Engineer: The target is a DUF1918 domain-containing protein from Micrococcaceae: MYISNPSTPHPMLSSHLRKEVSSWRELTPGDTVVLLTSDKRNPRITGRVDAISDDGRYLWLLQDSGAGRRLFHKAEGYTTLLDARV

The starting binder is a nanobody, with both chains numbered sequentially: QVQLVESGGGLVQPGGSLRLSCVASGFTLSSYRMNWFRQAPGKEREFVAGVLRSGSGPYYADSVKGRFTVSRDDAKNTVYLQMNSLKPEDTGVYYCKRTARPRGDSLWGQGTQVTVSS

Predicted starting complex, target first:
């Protein structure tokens, strides 16, 4: 299973405005991000940033799938794409 | 008072170059991601380029990639847009934008006119 990216229905929200960030300290609450995973069954997780730890090692997302608030660890190796449009 | 002021626009021939500046006052630029937008007459504003808070990784609209370079100098509270190989379709008013923190608190400059005409 994978989560499709519906970015094409709205030009102002297109995926070509997403920017890879190497540090989660770049993120702020309210940002929309995509985490790319190595799990081919669930290759991407999309959500809004709820909180980031001061050291940038922990990220809490409100997941768009409806699966709720989830904690992610930087050491898990996600590629992180920031929606730069805002 | 909090404001962004763009400058450096003008009239230039196709193939020419311009360098825009956006000076921030009343707040510390280093805390914000910064974007450039442009607006042609009768059209909506469109994204051009942006730069992250850390100064890492600029990002560009496809139409300007390879021709434009965005940068920031936080010590001068200023963002720059170097525009090379200009085309008539680059004509418009160029605005810098401070991104929201939290979302919804964005700030726009007044704009600077760029005209590319033979």

Analyst: Every structure and binding outcome here is computed rather than measured.

Engineer: What's the likely effect of N35M/S54T/K97G?

Analyst: Likely a large loss in predicted binding. The binder's N35 hydrogen-bonds to the backbone of target A84, which methionine's side chain cannot mimic, while S54 and K97 only graze the target. The variant has no reliable pose, so the cause is uncertain.

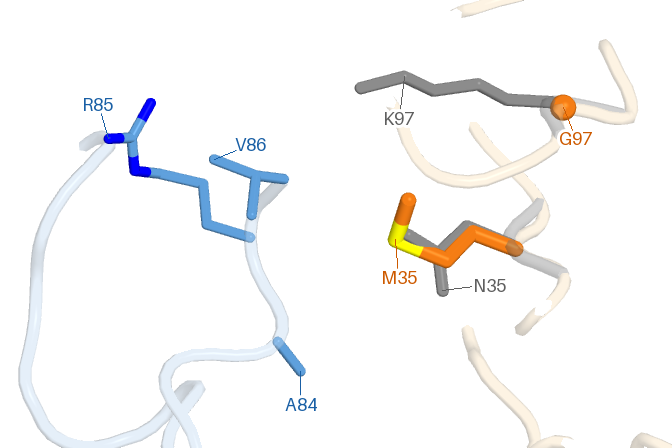
N35M/K97G near target A84, R85 and V86, with old side chains gray, new ones orange and target residues blue. In every panel, a dashed line is a polar contact in that particular model; the text counts only contacts that most of the models share.

Engineer: Tell me whether P58T/R103P/S106D gains or loses affinity.

Analyst: It gains predicted affinity and becomes the template. Two previously idle binder positions engage target R85: P103 rests against it and D106 forms a salt bridge. Removing a positive charge and adding a negative one plausibly suits that arginine. The binder shifts, but position 58 keeps its backbone hydrogen bond to target K19.

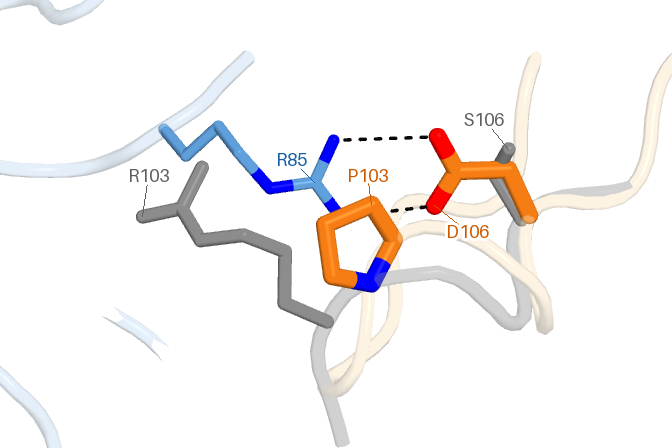
R103P/S106D beside target R85.

Engineer: Does R53Y/S54N/T99W make the association less stable?

Analyst: Yes, it is predicted to be much less stable. The template's R53 hydrogen-bonds to the backbone of target R25 and E26. Tyrosine may not reproduce that, and tryptophan may crowd target R85, but no dependable pose shows either.

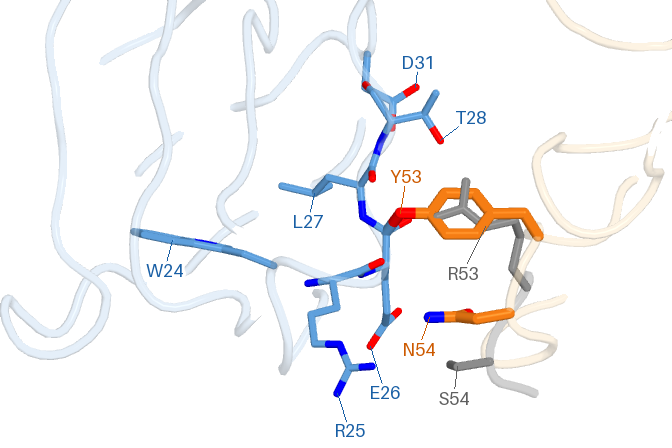
R53Y/S54N near target R25, E26 and L27.

Engineer: How does R33Q/R101E/P103Q compare with the template?

Analyst: It probably underperforms badly, and its placement is unresolved. The binder's R33 forms salt bridges with target E26 and D31, which neutral glutamine cannot. The template's contacts from R101 to target P29 and G30, and from P103 to target R85, are also at risk.

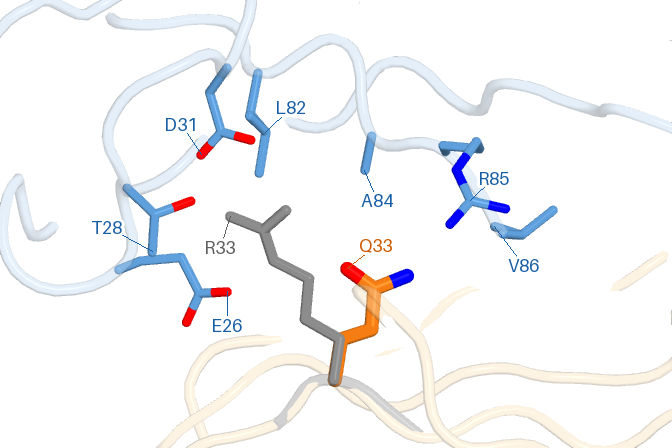
R33Q near target E26, D31 and L82.

Engineer: Label R33Y/N35D/G57L as gain, loss or neutral for binding.

Analyst: A large predicted loss, with no trustworthy pose. The binder gives up R33's positive charge and puts an acid at position 35, which touches target V86. Both changes may suit the nearby target acids poorly.

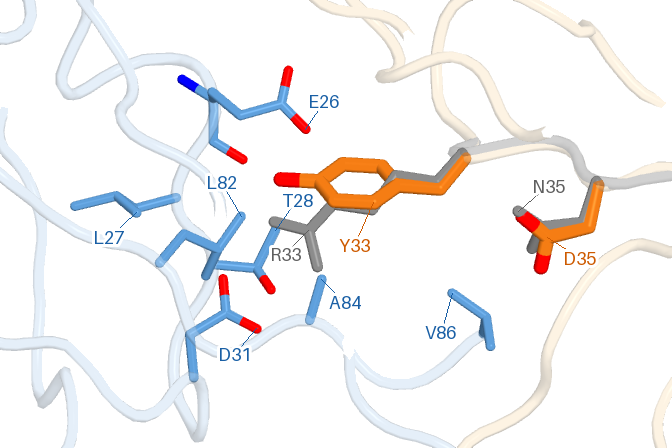
R33Y/N35D near target E26, D31 and V86.

Engineer: What's the likely effect of R33K/S54H/D106E?

Analyst: Binding is predicted to be much weaker, with no settled placement. Binder positions 33 and 106 keep their charges, so their salt bridges may depend on side-chain length and shape. Alternatively, histidine may not fit where S54's backbone bonds to target E26.

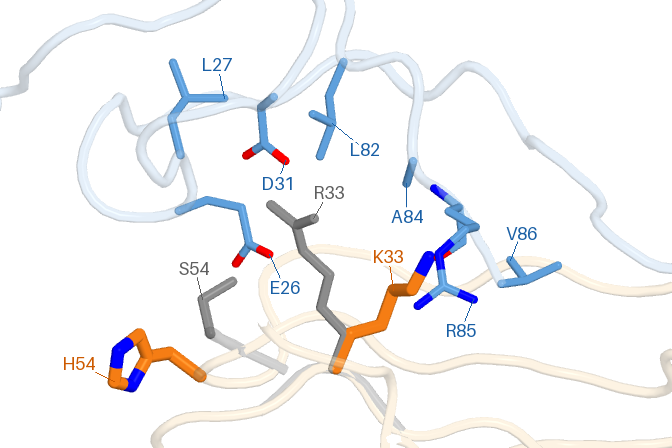
R33K/S54H near target E26, L27 and D31.

Engineer: Does R33Q/S54N/R101K gain or lose affinity?

Analyst: It is expected to lose a great deal. Binder position 101 stays positive, but R33's charge is again removed from beside target E26 and D31. That is a plausible cause, though no credible pose confirms it.

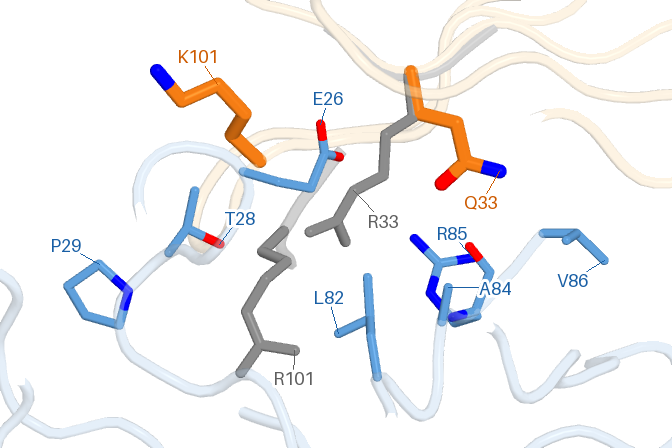
R33Q/R101K near target E26, T28 and P29.

Engineer: Does L52M/Y59L/D106L destabilize the association?

Analyst: Yes, severely, according to the prediction. Leucine cannot replace D106's salt bridge to target R85, and the binder loses the Y59 ring that lies against target L17 and V86. The pose is too uncertain to show how methionine fits.

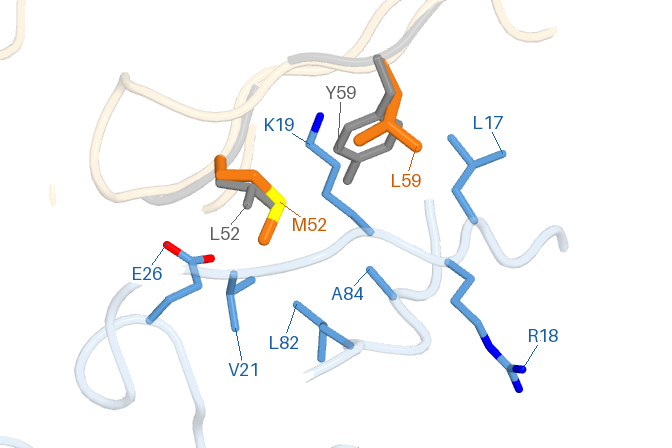
Y59L/L52M near target L17, K19 and E26.

Engineer: Evaluate A100H/R101P/G104E against the template.

Analyst: It probably outperforms the template, and replaces it. The binder's P101 gives up arginine's hydrogen bond to the backbone of target P29 but nestles against target T28 and G30, perhaps also stiffening CDR3. H100 keeps the backbone bond to target R85, while E104 makes no lasting contact.

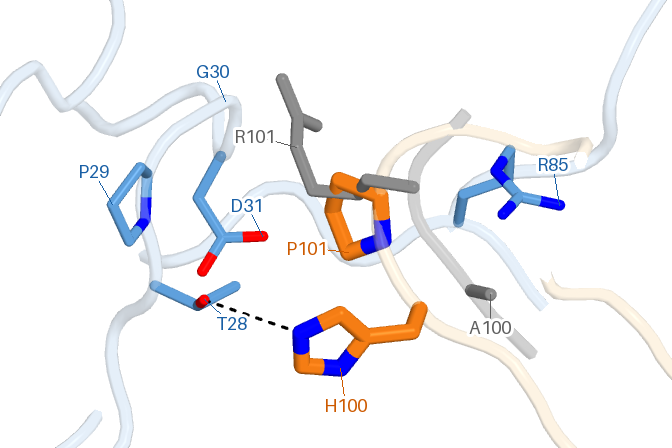
R101P/A100H near target T28, G30 and R85.

Engineer: Is S56G/G57S/P102T a gain, a loss or neutral?

Analyst: A predicted gain, making it the new template. Binder positions 56 and 57, barely involved before, both form backbone hydrogen bonds to target E26, and the S57 hydroxyl adds another. Glycine's flexibility may let CDR2 curl around that acid. The binder's R33 releases E26 and bonds to the backbone of target R85, while T102 stays marginal.

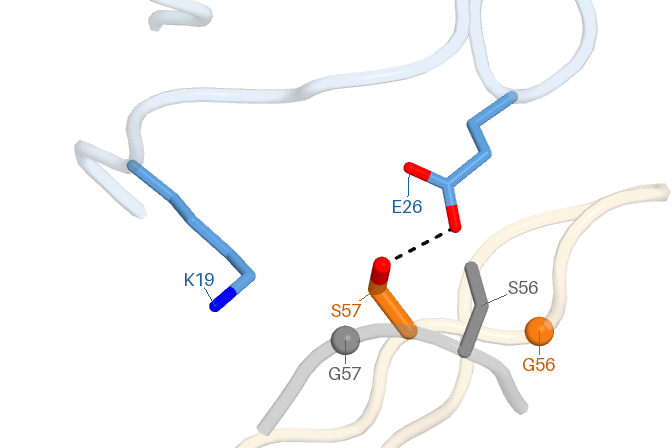
G57S/S56G near target K19 and E26.

Engineer: What's the likely effect of S54D/Y59T/T99R?

Analyst: Likely a steep drop in modelled binding. The binder's R99 bonds to the backbone of target R85 but brings two positive charges together, where threonine simply packed. Although D54 gains a hydrogen bond to target S23, the binder moves, and G56 and S57 lose their backbone bonds to target E26.

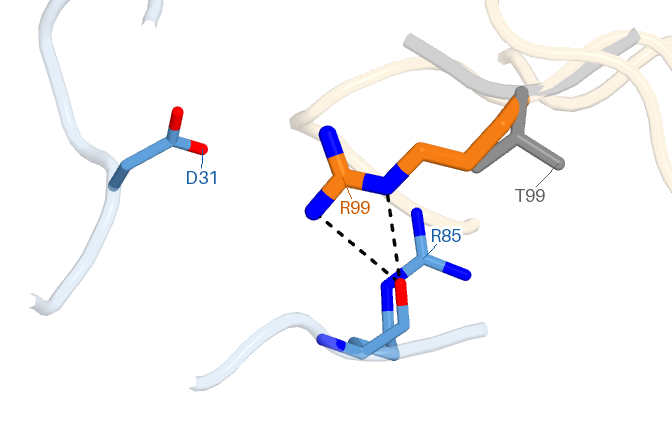
T99R near target D31 and R85.

Engineer: Tell me whether S54Q/G56K/P103E gains or loses affinity.

Analyst: It loses substantial predicted affinity. In a shifted pose, the binder's K56 lacks glycine's backbone bond to target E26, and E103 only brushes target R85, where proline packed. Both new charges look complementary, yet neither forms a salt bridge.

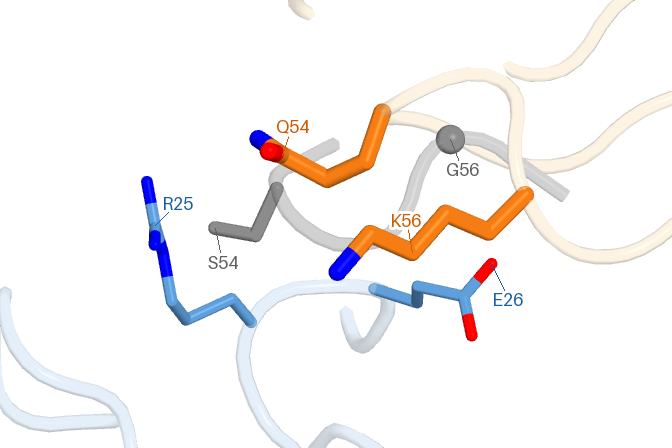
S54Q/G56K beside target R25 and E26.

Engineer: Does N35L/G55K/T102A make the association less stable?

Analyst: Yes, computed stability falls sharply, and no clear pose emerges. The binder's N35 sits against target V86, whereas G55 and T102 hardly reach the target. Leucine might seem to suit valine, so the contacts leave this unexplained.

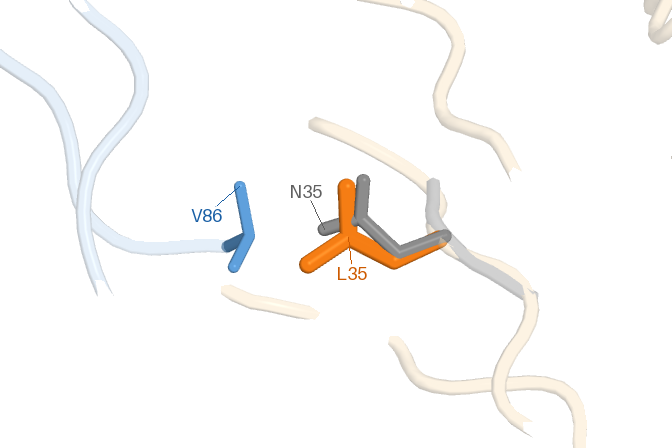
N35L beside target V86.

Engineer: How does L52H/G56I/T58V fare against the template?

Analyst: It probably does far worse. The binder's L52 fits against target E26 and L82, and histidine trades that for a bond to E26's backbone. I56 leans on target R25, and positions 56 and 57 lose their backbone bonds to E26, suggesting a distorted loop.

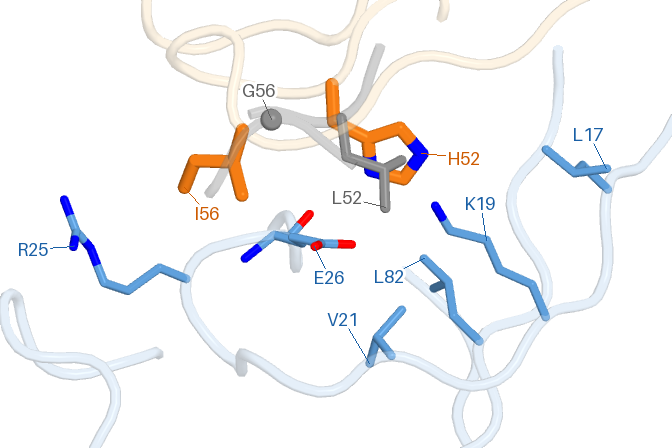
L52H/G56I near target R25, E26 and L82.

Engineer: Label S31K/N35G/L52I as gain, loss or neutral.

Analyst: A large loss in modelled binding. The binder's G35 has no side chain to meet target V86, I52 touches target L17 instead of L82, and K31 finds no partner. The binder repositions, again losing the backbone bonds from G56 and S57 to target E26.

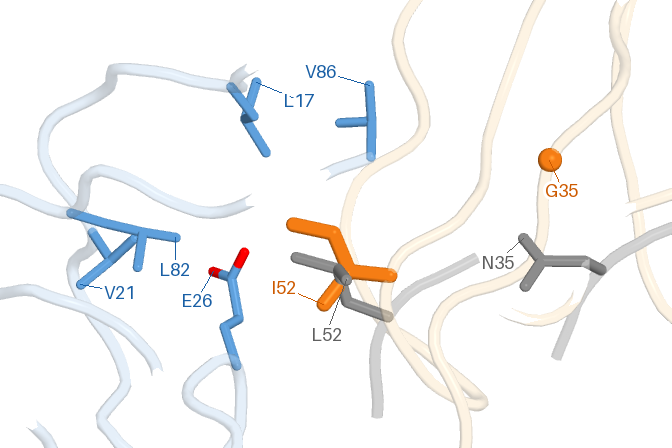
L52I/N35G near target L17, L82 and V86.

Engineer: What's the likely effect of S31Y/G56H/S57K?

Analyst: A major loss in binding is expected. Binder positions 56 and 57 stop hydrogen-bonding to target E26, perhaps because the larger side chains don't fit the turn. The binder's S54 bonds to E26 in the altered pose, apparently without compensating.

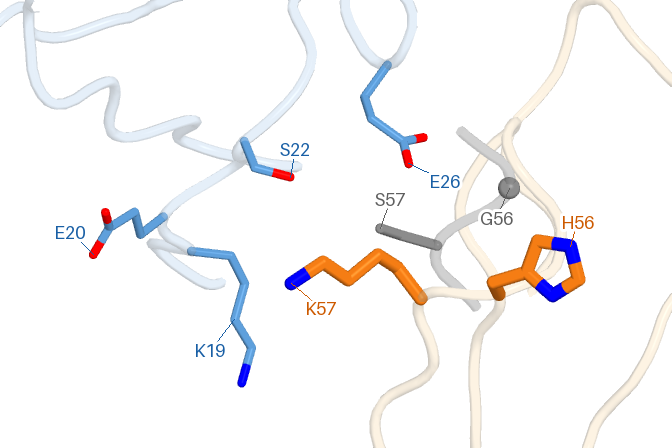
S57K/G56H near target E20 and E26.

Engineer: Does S31D/R33Y/G56S gain or lose affinity?

Analyst: It is predicted to lose heavily. The binder's Y33 hydrogen-bonds to target T28 and D31, but arginine's salt bridge is gone. S56 swaps glycine's backbone bond to target E26 for a side-chain one, and binder position 31 remains peripheral. Neutral hydrogen bonds may be a poor substitute for the charge pair.

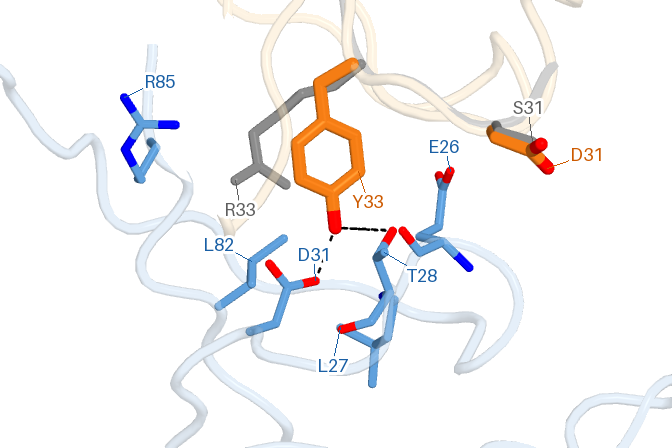
Binder mutations R33Y/S31D near target T28 and D31.

Engineer: Does N35V/R53Y/Y59R make the association less stable?

Analyst: Yes, it is expected to be far less stable, with no convincing pose. The template's R53 lies along target E26 and T28 and bonds to the backbone of target L27. Tyrosine may disrupt that, while Y59R puts a charge where a ring met hydrophobic target L17.

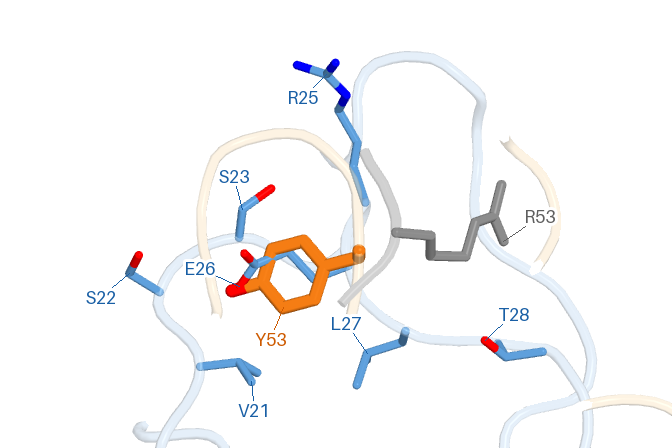
R53Y near target E26, L27 and T28.

Engineer: Which design is best overall?

Analyst: The one combining P58T/R103P/S106D, A100H/R101P/G104E and S56G/G57S/P102T: QVQLVESGGGLVQPGGSLRLSCVASGFTLSSYRMNWFRQAPGKEREFVAGVLRSGGSTYYADSVKGRFTVSRDDAKNTVYLQMNSLKPEDTGVYYCKRTHPTPEDDLWGQGTQVTVSS

It is predicted to bind far better than the start, with moderate confidence in its interface.

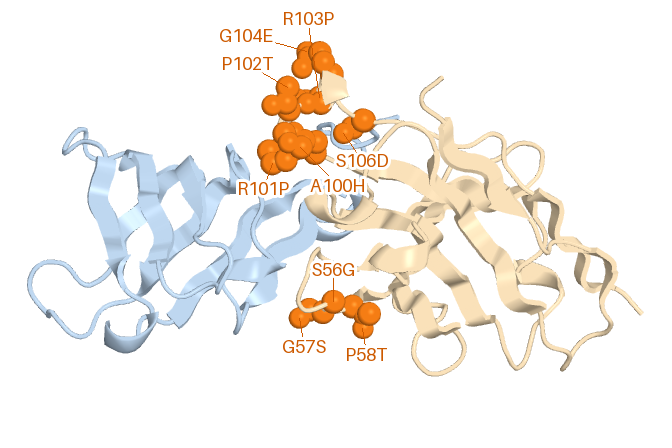
The final complex, with the target pale blue, the binder pale orange and side chains that differ from the start as orange spheres.

Engineer: What does this target want from a binder?

Analyst: Mutations come in threes here, so single-position preferences are inferences. The predictions favor binder R33 pairing with target D31, and a CDR2 that surrounds target E26, with L52 and R53 for packing and small G56 and S57 for hydrogen bonds.

Around target R85, they favor the binder's acidic D106, compact neutral T99 and P103, and a backbone bond from position 100. Binder P101 covers target T28, G30 and D31, aromatic Y59 meets target L17, and binder N35, F37, F47 and K97 gather around target V86.

They disfavor replacing binder R33, even with lysine, or changing N35, L52 or Y59. They also argue against bulk at binder positions 54 to 57 and against adding positive charge at position 99, beside target R85.